# A nanobody against a Seryl_tRNA_N domain-containing protein, told mutation by mutation

The target is a Seryl_tRNA_N domain-containing protein from Strongyloidea, and the binder is a nanobody. Residues in both are numbered sequentially along the chain as shown, not by an antibody numbering scheme.

Target sequence: MTCTIPGHSGRLSLKIEDSHRAEFVSRLQRLLKKSEERREKFQGKAEKYESIVARDRQEGKVKPHIIEKNEKKASQARGAAKGAEEEMMRLQVLLKEISA

Starting nanobody sequence: QVQLQESGGGLVQAGGSLRLSCAASGRTFLIAAIGWFRQAPGKEREFVATIGWLTGRTYYTDSVKGRFTISRDNAKNTVYLQMNSLKPDDTAVYYCAARESFRGDYYSASDYAYWGQGTQVTVSS

The two are predicted to dock like this:
Amino acid sequence: MTCTIPGHSGRLSLKIEDSHRAEFVSRLQRLLKKSEERREKFQGKAEKYESIVARDRQEGKVKPHIIEKNEKKASQARGAAKGAEEEMMRLQVLLKEISA
Amino acid sequence: QVQLQESGGGLVQAGGSLRLSCAASGRTFLIAAIGWFRQAPGKEREFVATIGWLTGRTYYTDSVKGRFTISRDNAKNTVYLQMNSLKPDDTAVYYCAARESFRGDYYSASDYAYWGQGTQVTVSS
């Protein structure tokens, strides 16, 4: 069995013997689990800083550069969460190919 | 591709408990999450609880927090909804549903591609 690894520009093909298919499926599922955990972690971090920014803007007592710093932290966390989600989608495509 | 079968519904007095089961079969490697939705007569189907298929992370609608527990038995490909302290307002047809996509939140019924036939839960006063 030959699989194309999503997102790789060099178009590497992974050959998997049928006798090892279940093992590789298990590895992909573990990677998916770790990526989902990472997404949840960064989503939580983003929500934390977004809440801080919302409170500070409403109260109007915090210097603008502090608000901007926390906005950047929220944006970076949102980016990391999105990156983890994209990795999950790529891993799921591979899982479907191998399990087909 | 994925088949879901609910069981465990029935008639129970307020304050009682029921456990619903959802057995998944077919291409279960496609599943990102399995959740429960419910629909009372004349109302739209509403989210109750969901569990991440791989992580086991759980989410609940506010009205069931502390009373309902969603869980998964990996060996049996089965998801359970333990419903305690039942109220007449919990009366509905309960549907098990599965989704393939990891994208977005897990609360919207429109993101669930596979549905069971439903099991009636009736809570009397």

Everything said here about structure and binding comes from computational prediction; none of it has been measured.

## F102N with G104N

The first variant changed two CDR3 positions of the nanobody. F102 packed against the target's L32, E36, M88 and Q92, and its backbone hydrogen-bonded to R39. G104 made only slight contact with R39 and E85. In the F102N, G104N variant, recognition of the target was predicted to be far poorer, so the parent sequence stayed as it was. The model could not place either asparagine with confidence. A likely reason is that asparagine, small and polar, cannot replace the phenylalanine's packing on L32 and M88, though the two mutations were not separated.

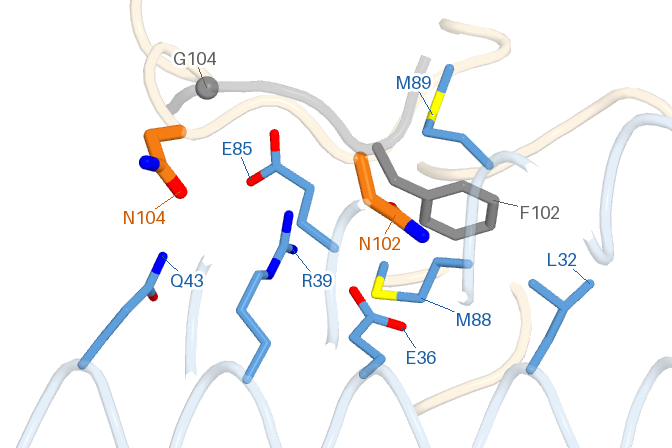
F102N and G104N laid onto the earlier design's pose, with the old side chains in gray, the new ones in orange and target residues including L32, E36, R39 and M88 in blue. The close-ups each come from a single predicted structure, whose polar contacts are dashed; the description keeps to bonds found in a majority of the models.

## Y106F

Y106, also in CDR3, hydrogen-bonded to the target's E36 and R39. The mutation to phenylalanine removes one hydroxyl group and keeps the aromatic ring. For Y106F, the model expected binding to fall sharply, and the parent sequence was kept. No reliable position emerged for F106. Since the hydroxyl is all that was removed, the lost hydrogen bonding is the natural suspect: a bare ring offers nothing to the charged pair E36 and R39.

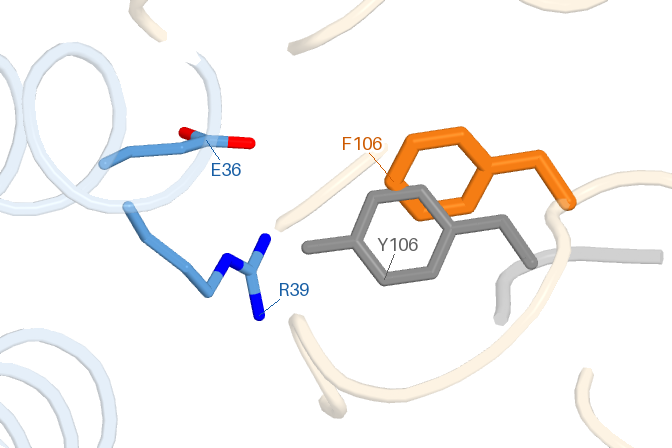
Y106F beside the target's E36 and R39.

## L30V with R57L

L30 in CDR1 packed on the target's K96, while its backbone hydrogen-bonded to Q92. R57 in CDR2 packed on E40 and formed a salt bridge with it. The variant shortened the first side chain and took the charge off the second. Variant L30V, R57L was predicted to suffer a large loss of affinity, and neither mutation was carried forward. Its contacts could not be modelled confidently. Leucine cannot pair with the acidic E40, which may explain part of the drop; the share owed to L30V is unknown.

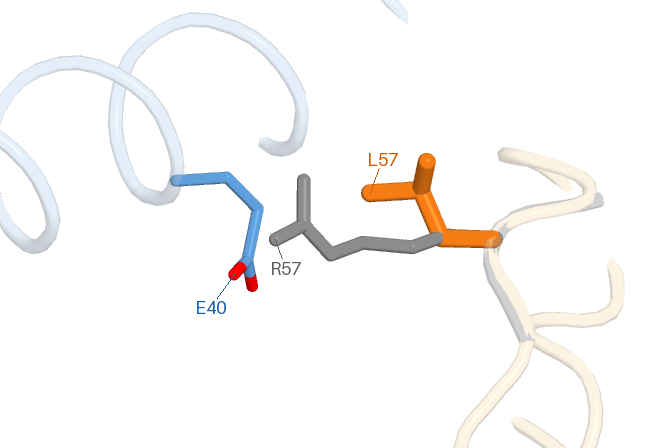
R57L laid onto the earlier design's pose, next to the target's E40.

## R103N with G104D

R103 in CDR3 packed on the target's E85 and formed a salt bridge with it. Its neighbour G104 lay near R39 and E85, with little contact. By prediction, R103N with G104D was a heavy loss for binding, and the parent sequence was unchanged. Neither new side chain settled into a trustworthy position. The pair removed a positive charge facing E85 and added a negative one nearby, so weaker electrostatics is a reasonable inference, without saying which mutation mattered more.

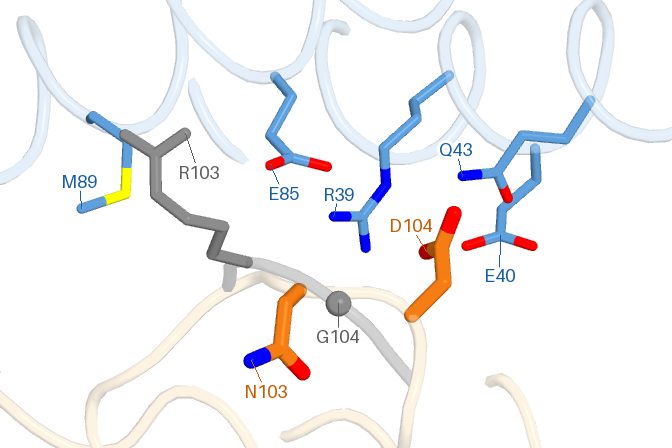
R103N and G104D laid onto the earlier design's pose, near target residues including R39, E40 and E85.

## E100Y

E100 in CDR3 held the target in two ways: its backbone hydrogen-bonded to Q92, and its side chain formed a salt bridge with K96. Tyrosine is larger and aromatic but carries no charge. The computed verdict on variant E100Y was affinity-lowering, a plain step down though not a collapse, and E100 was retained. Y100 kept the backbone hydrogen bond to Q92, as a side-chain change often allows, but the salt bridge with K96 was gone. That lost charge pair probably accounts for the decline.

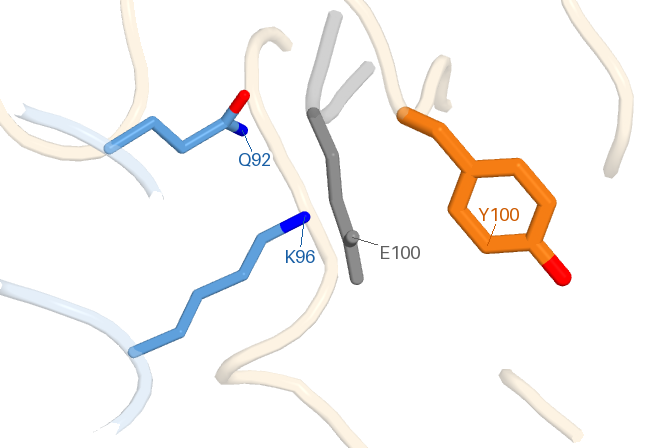
E100Y beside the target's Q92 and K96.

## R57Y with Y59M

Both of these CDR2 residues addressed the same target side chain. R57 packed on E40 and formed a salt bridge with it, and Y59 hydrogen-bonded to it. The way I see it, R57Y with Y59M was a severe loss for binding, as far as the model can tell, and the parent sequence stood. The new residues had no dependable placement. Together the mutations removed the positive charge and one hydrogen-bonding side chain near E40, leaving that acid less well answered. Which removal counted for more cannot be judged.

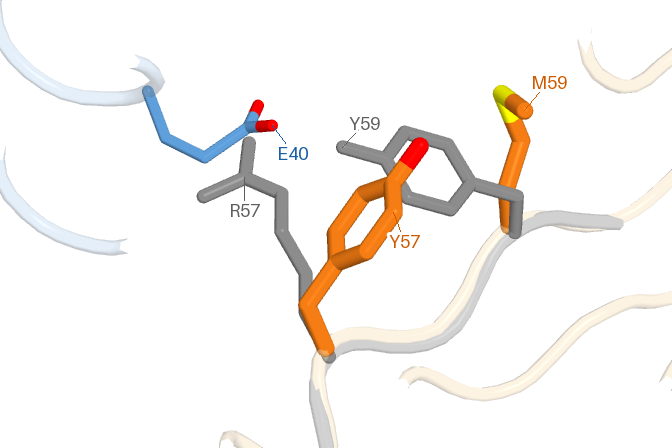
R57Y and Y59M laid onto the earlier design's pose, around the target's E40.

## T55K with Y106D

T55 in CDR2 packed on the target's E36, and Y106 hydrogen-bonded to E36 and R39. This variant put a positive charge at the first position and a negative one at the second. In the T55K, Y106D variant, recognition of the target was predicted to be much poorer, and neither mutation was kept. The model gave no firm contacts for either residue. An aspartate close to E36 would place two negative charges near each other, a plausible source of trouble. Lysine at 55 has no obvious charge problem, and its own effect stays unknown.

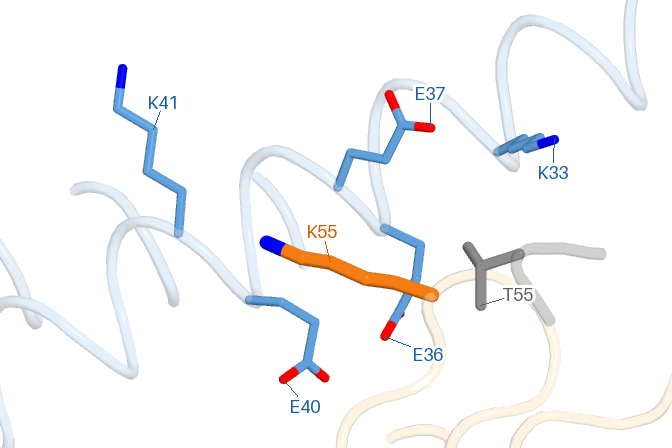
T55K near target residues including E36, E37 and E40.

## G52K

G52 in CDR2 had no steady contact with the target. Lysine gives this position a long, positively charged side chain. For G52K, the model expected binding to rise, and K52 was carried forward into a new parent sequence. K52 formed a salt bridge with E40, although it also sat close to the like-charged R39. There were costs: R57 lost its salt bridge with E40, Y59 its hydrogen bond to E40, and L30 its backbone hydrogen bond to Q92. The likeliest benefit is the new charge pairing with E40, which apparently outweighed those losses.

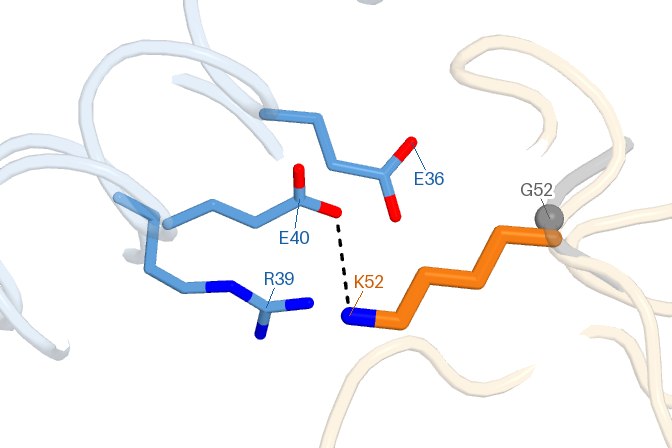
G52K beside the target's E36, R39 and E40.

## L54G

In the new parent, L54 of CDR2 packed on the target's L32 and K33. Glycine has no side chain with which to do so. Variant L54G was predicted to lose a great deal of affinity, so L54 remained. The complex could no longer be modelled with confidence. The simplest inference is that removing the side chain left L32 without its nonpolar partner.

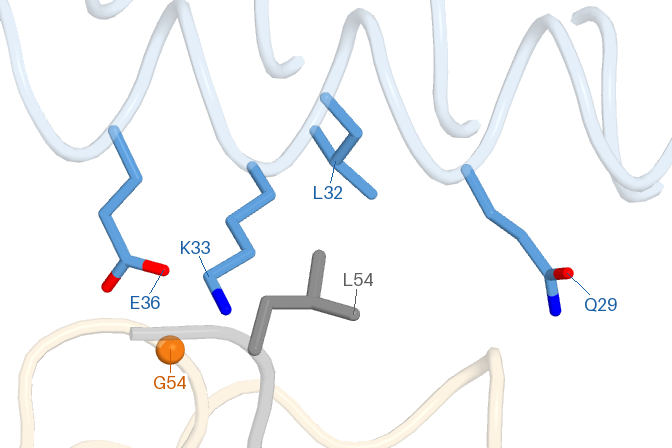
L54G near the target's Q29, L32, K33 and E36.

## L54Q with T55H

The next variant altered L54 again, together with its neighbour. L54 packed on L32 and K33 of the target; T55 packed on E36 and E40 and hydrogen-bonded to E40. In the predictions, L54Q with T55H was a major loss for binding, and the parent sequence did not change. Neither glutamine nor histidine was placed convincingly. Glutamine is about as long as leucine but polar, which suits L32 poorly and may have contributed. The effect of T55H cannot be separated from it.

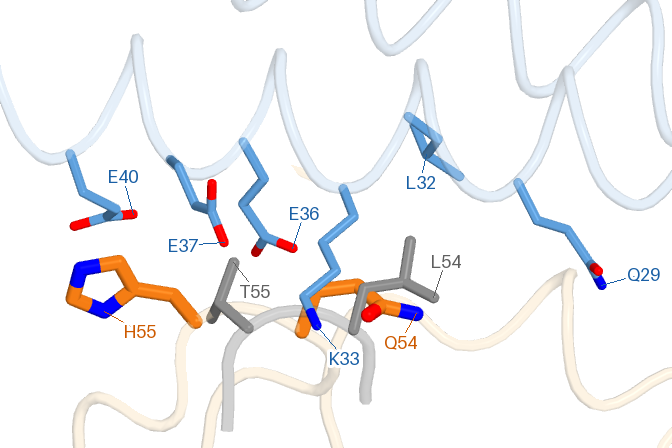
L54Q and T55H near target residues including L32, K33, E36 and E40.

## L54F with R103K

This pair enlarged one nonpolar side chain and exchanged one positive charge for another. L54 packed on the target's L32 and K33; R103 packed on E85 and formed a salt bridge with it. Variant L54F, R103K came out as affinity-lowering in the model, by a plain margin, and was not adopted. F54 kept both of leucine's contacts and added Q29, while K52 reached E36 and T55 reached E37. However, K103 lay against M89 and lost the salt bridge with E85, and F102 no longer packed on E36. The lost salt bridge is a likely contributor, but the mutations were not tested apart.

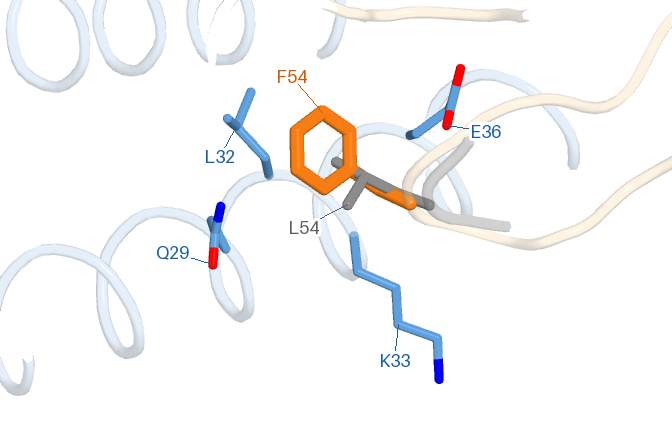
L54F beside the target's Q29, L32, K33 and E36.

## F29Y with L54D

F29 in CDR1 packed on the target's L95 and S99, and L54 on L32 and K33. The variant added a hydroxyl to the first and replaced the second with a shorter, negatively charged residue. The way I see it, F29Y with L54D was a deep loss for predicted binding, and both original residues stayed. No confident arrangement was found for the new ones. Aspartate is a poor substitute for leucine against the nonpolar L32, which is the likelier difficulty, though F29Y was not examined alone.

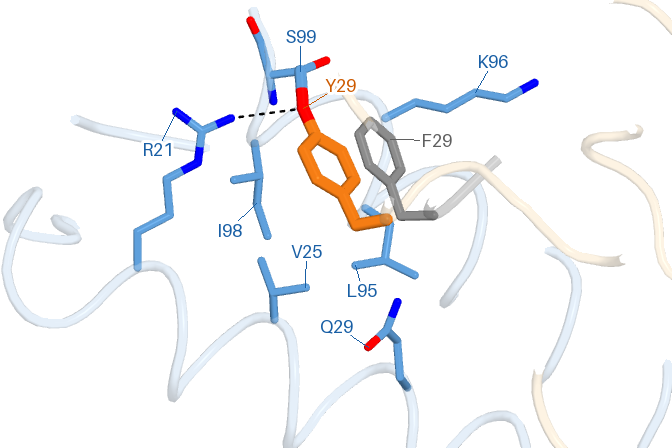
F29Y near target residues including V25, L95, K96 and S99.

## K52M with R103F

Here two positively charged residues became nonpolar. K52 formed a salt bridge with the target's E40 while lying close to R39, and R103 packed on E85 and formed a salt bridge with it. In the K52M, R103F variant, recognition of the target was predicted to be far poorer, and the parent sequence was retained. M52 had only slight contact with E36, R39 and E40. F103 packed on E85 and M89. Both salt bridges were lost, so unanswered acids on the target are the probable cause; how the damage divides is unclear.

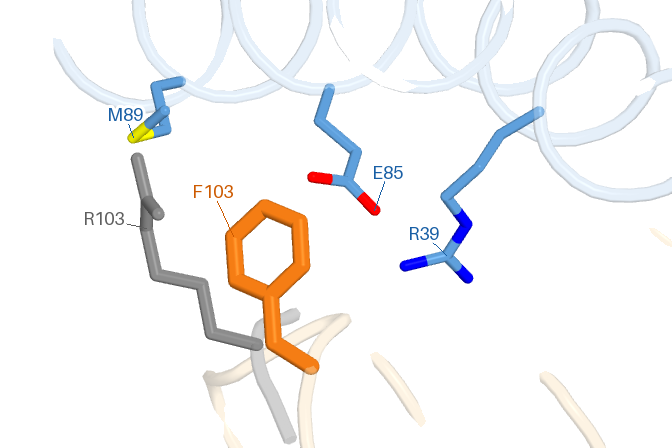
R103F beside the target's R39, E85 and M89.

## L54I

This variant tested L54 alone with a close relative. Isoleucine is as large and as nonpolar as leucine but branches nearer the backbone. For L54I, the model expected binding to fall steeply, and leucine was kept. I54 still packed on L32 and K33, as L54 had. The one noted change was elsewhere: F102 stopped packing on E36. The difference in shape may disturb the fit, but the contacts do not explain so large a drop.

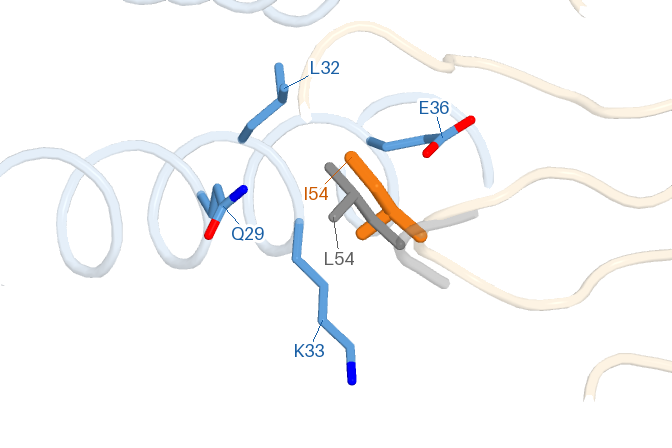
L54I near the target's Q29, L32, K33 and E36.

## F29S

F29 packed on the target's L95 and S99. Serine is small and polar, so this mutation gave up the aromatic ring entirely. Variant F29S was predicted to sit at about parity in affinity, and the parent sequence was left in place. S29 hydrogen-bonded to S99, and its backbone hydrogen-bonded to Q29. L30 gained packing on L95, while E100 lost its salt bridge with K96. New polar contacts may have roughly offset the lost packing, which suggests that phenylalanine was contributing little here.

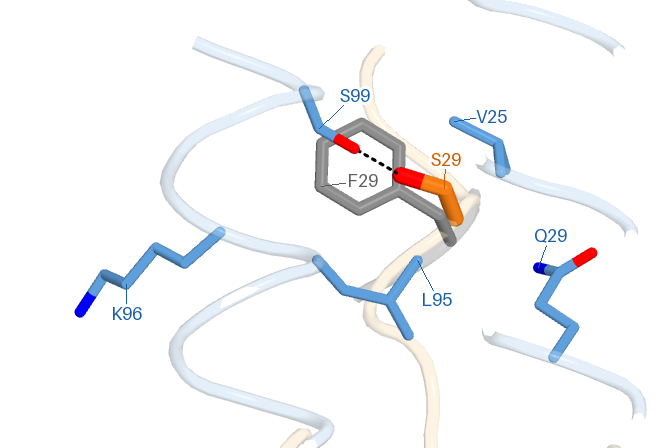
F29S near target residues including Q29, L95, K96 and S99.

## F29W with F102M

F29 packed on L95 and S99 of the target. F102 packed on L32, E36, M88 and Q92, with its backbone hydrogen-bonded to R39. The model put F29W with F102M down as a gain for binding, and both mutations were carried forward into the new parent sequence. W29 packed on V25, L95, I98, S99 and A100, and its side chain hydrogen-bonded to the backbone of L95 and I98. M102 kept every contact F102 had made. R27 gained hydrogen bonds to the backbone of K96 and I98, and L54 gained packing on Q29. Tryptophan's larger aromatic surface is a likely source of the improvement, but this variant alone cannot assign it.

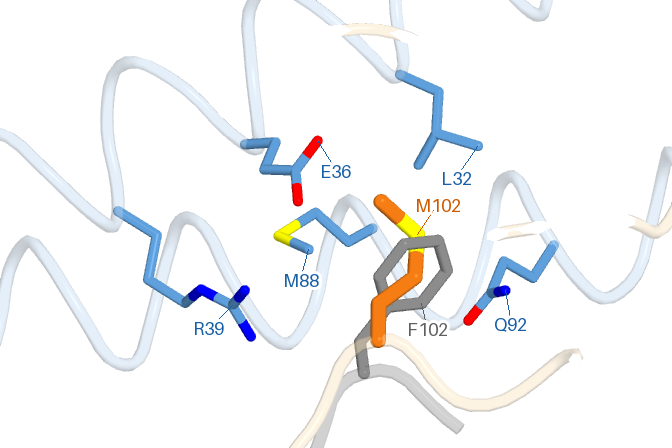
F102M beside target residues including L32, E36, M88 and Q92.

## R57K

By this stage R57 made only slight contact with the target's E40. Lysine keeps the positive charge on a different side chain. Variant R57K was computed to be affinity-preserving, or very nearly so, and the parent sequence kept its arginine. K57 touched E40 just as lightly. With the charge conserved and so little contact at stake, a small effect is unsurprising.

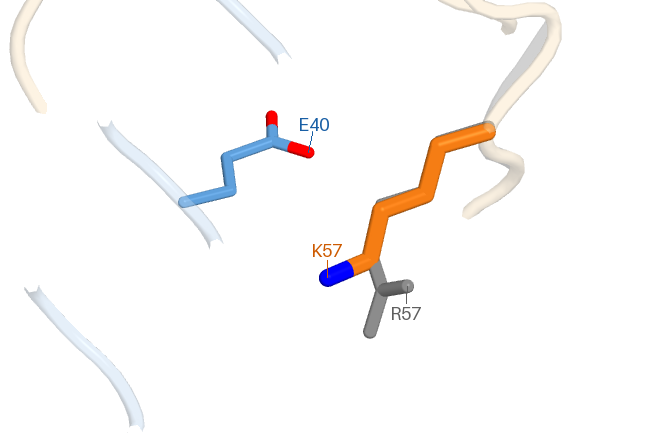
R57K beside the target's E40.

## W29F

This variant returned position 29 to phenylalanine while leaving M102 in place. W29 packed on V25, L95, I98, S99 and A100, and its side chain hydrogen-bonded to the backbone of L95 and I98. The way I see it, W29F was a plain loss for binding in the model's terms, and tryptophan stayed. F29 packed only on K96 and S99, and R27 lost its hydrogen bonds to the backbone of K96 and I98. Phenylalanine is smaller and has no hydrogen-bonding group, which fits the decline. Because W29 was changed alone, its value beside M102 is now supported separately; that of F102M is not.

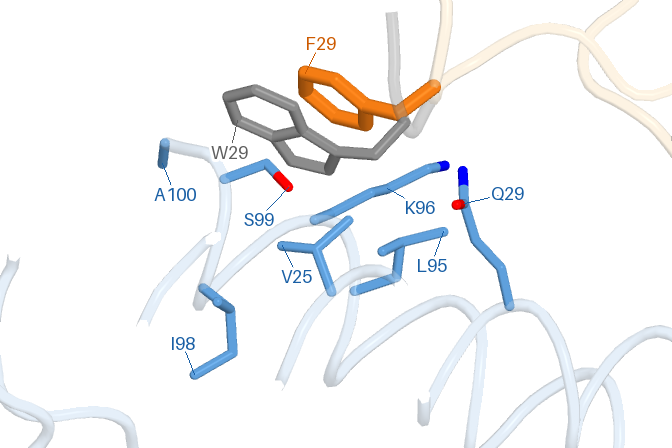
W29F near target residues including V25, L95, I98 and A100.

## The final design

The best design carries three mutations relative to the start: F29W, G52K and F102M. It is predicted to bind far better than the starting nanobody, with moderate confidence in the modelled interface.

Final nanobody sequence: QVQLQESGGGLVQAGGSLRLSCAASGRTWLIAAIGWFRQAPGKEREFVATIKWLTGRTYYTDSVKGRFTISRDNAKNTVYLQMNSLKPDDTAVYYCAARESMRGDYYSASDYAYWGQGTQVTVSS

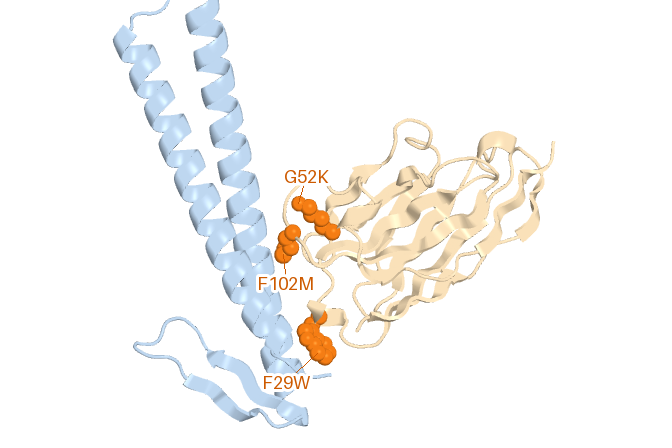
The whole final complex, with the target in pale blue, the nanobody in pale orange and the side chains that differ from the start as orange spheres.

## What this target wants from a binder

The predictions favor a binder that combines nonpolar packing with well-placed charge. At position 29, a large aromatic that can also hydrogen-bond suits the patch around V25, L95 and I98: tryptophan outperformed phenylalanine, while serine merely matched phenylalanine in an earlier parent.

Position 54 favors leucine against L32 and K33. Glycine and isoleucine were each much worse alone, so nonpolar character is not enough. Glutamine, aspartate and phenylalanine also lost, but only in combination with other mutations. Position 102 accepts phenylalanine or methionine over L32 and M88; asparagine is best avoided there, with the caution that it was tried only alongside G104N.

The target's acids favor positive partners. Lysine at 52 answers E40, and in the final model E36 as well. Arginine at 103 pairs with E85, and every variant that replaced it lost ground, though always with a second mutation. At 57, arginine and lysine were equivalent once K52 was present. E100 supplies the opposite charge for K96, and tyrosine there was worse, although the F29S variant lost that salt bridge without a clear penalty.

Y106 needed its hydroxyl in the starting design, but it is not among the main contacts of the final model, so that lesson may depend on context. The main things to avoid are stripping positive charge from the side facing E40 and E85, and reshaping the leucine at 54. Effects at 30, 55, 59 and 104 remain unresolved, because those positions changed only in company.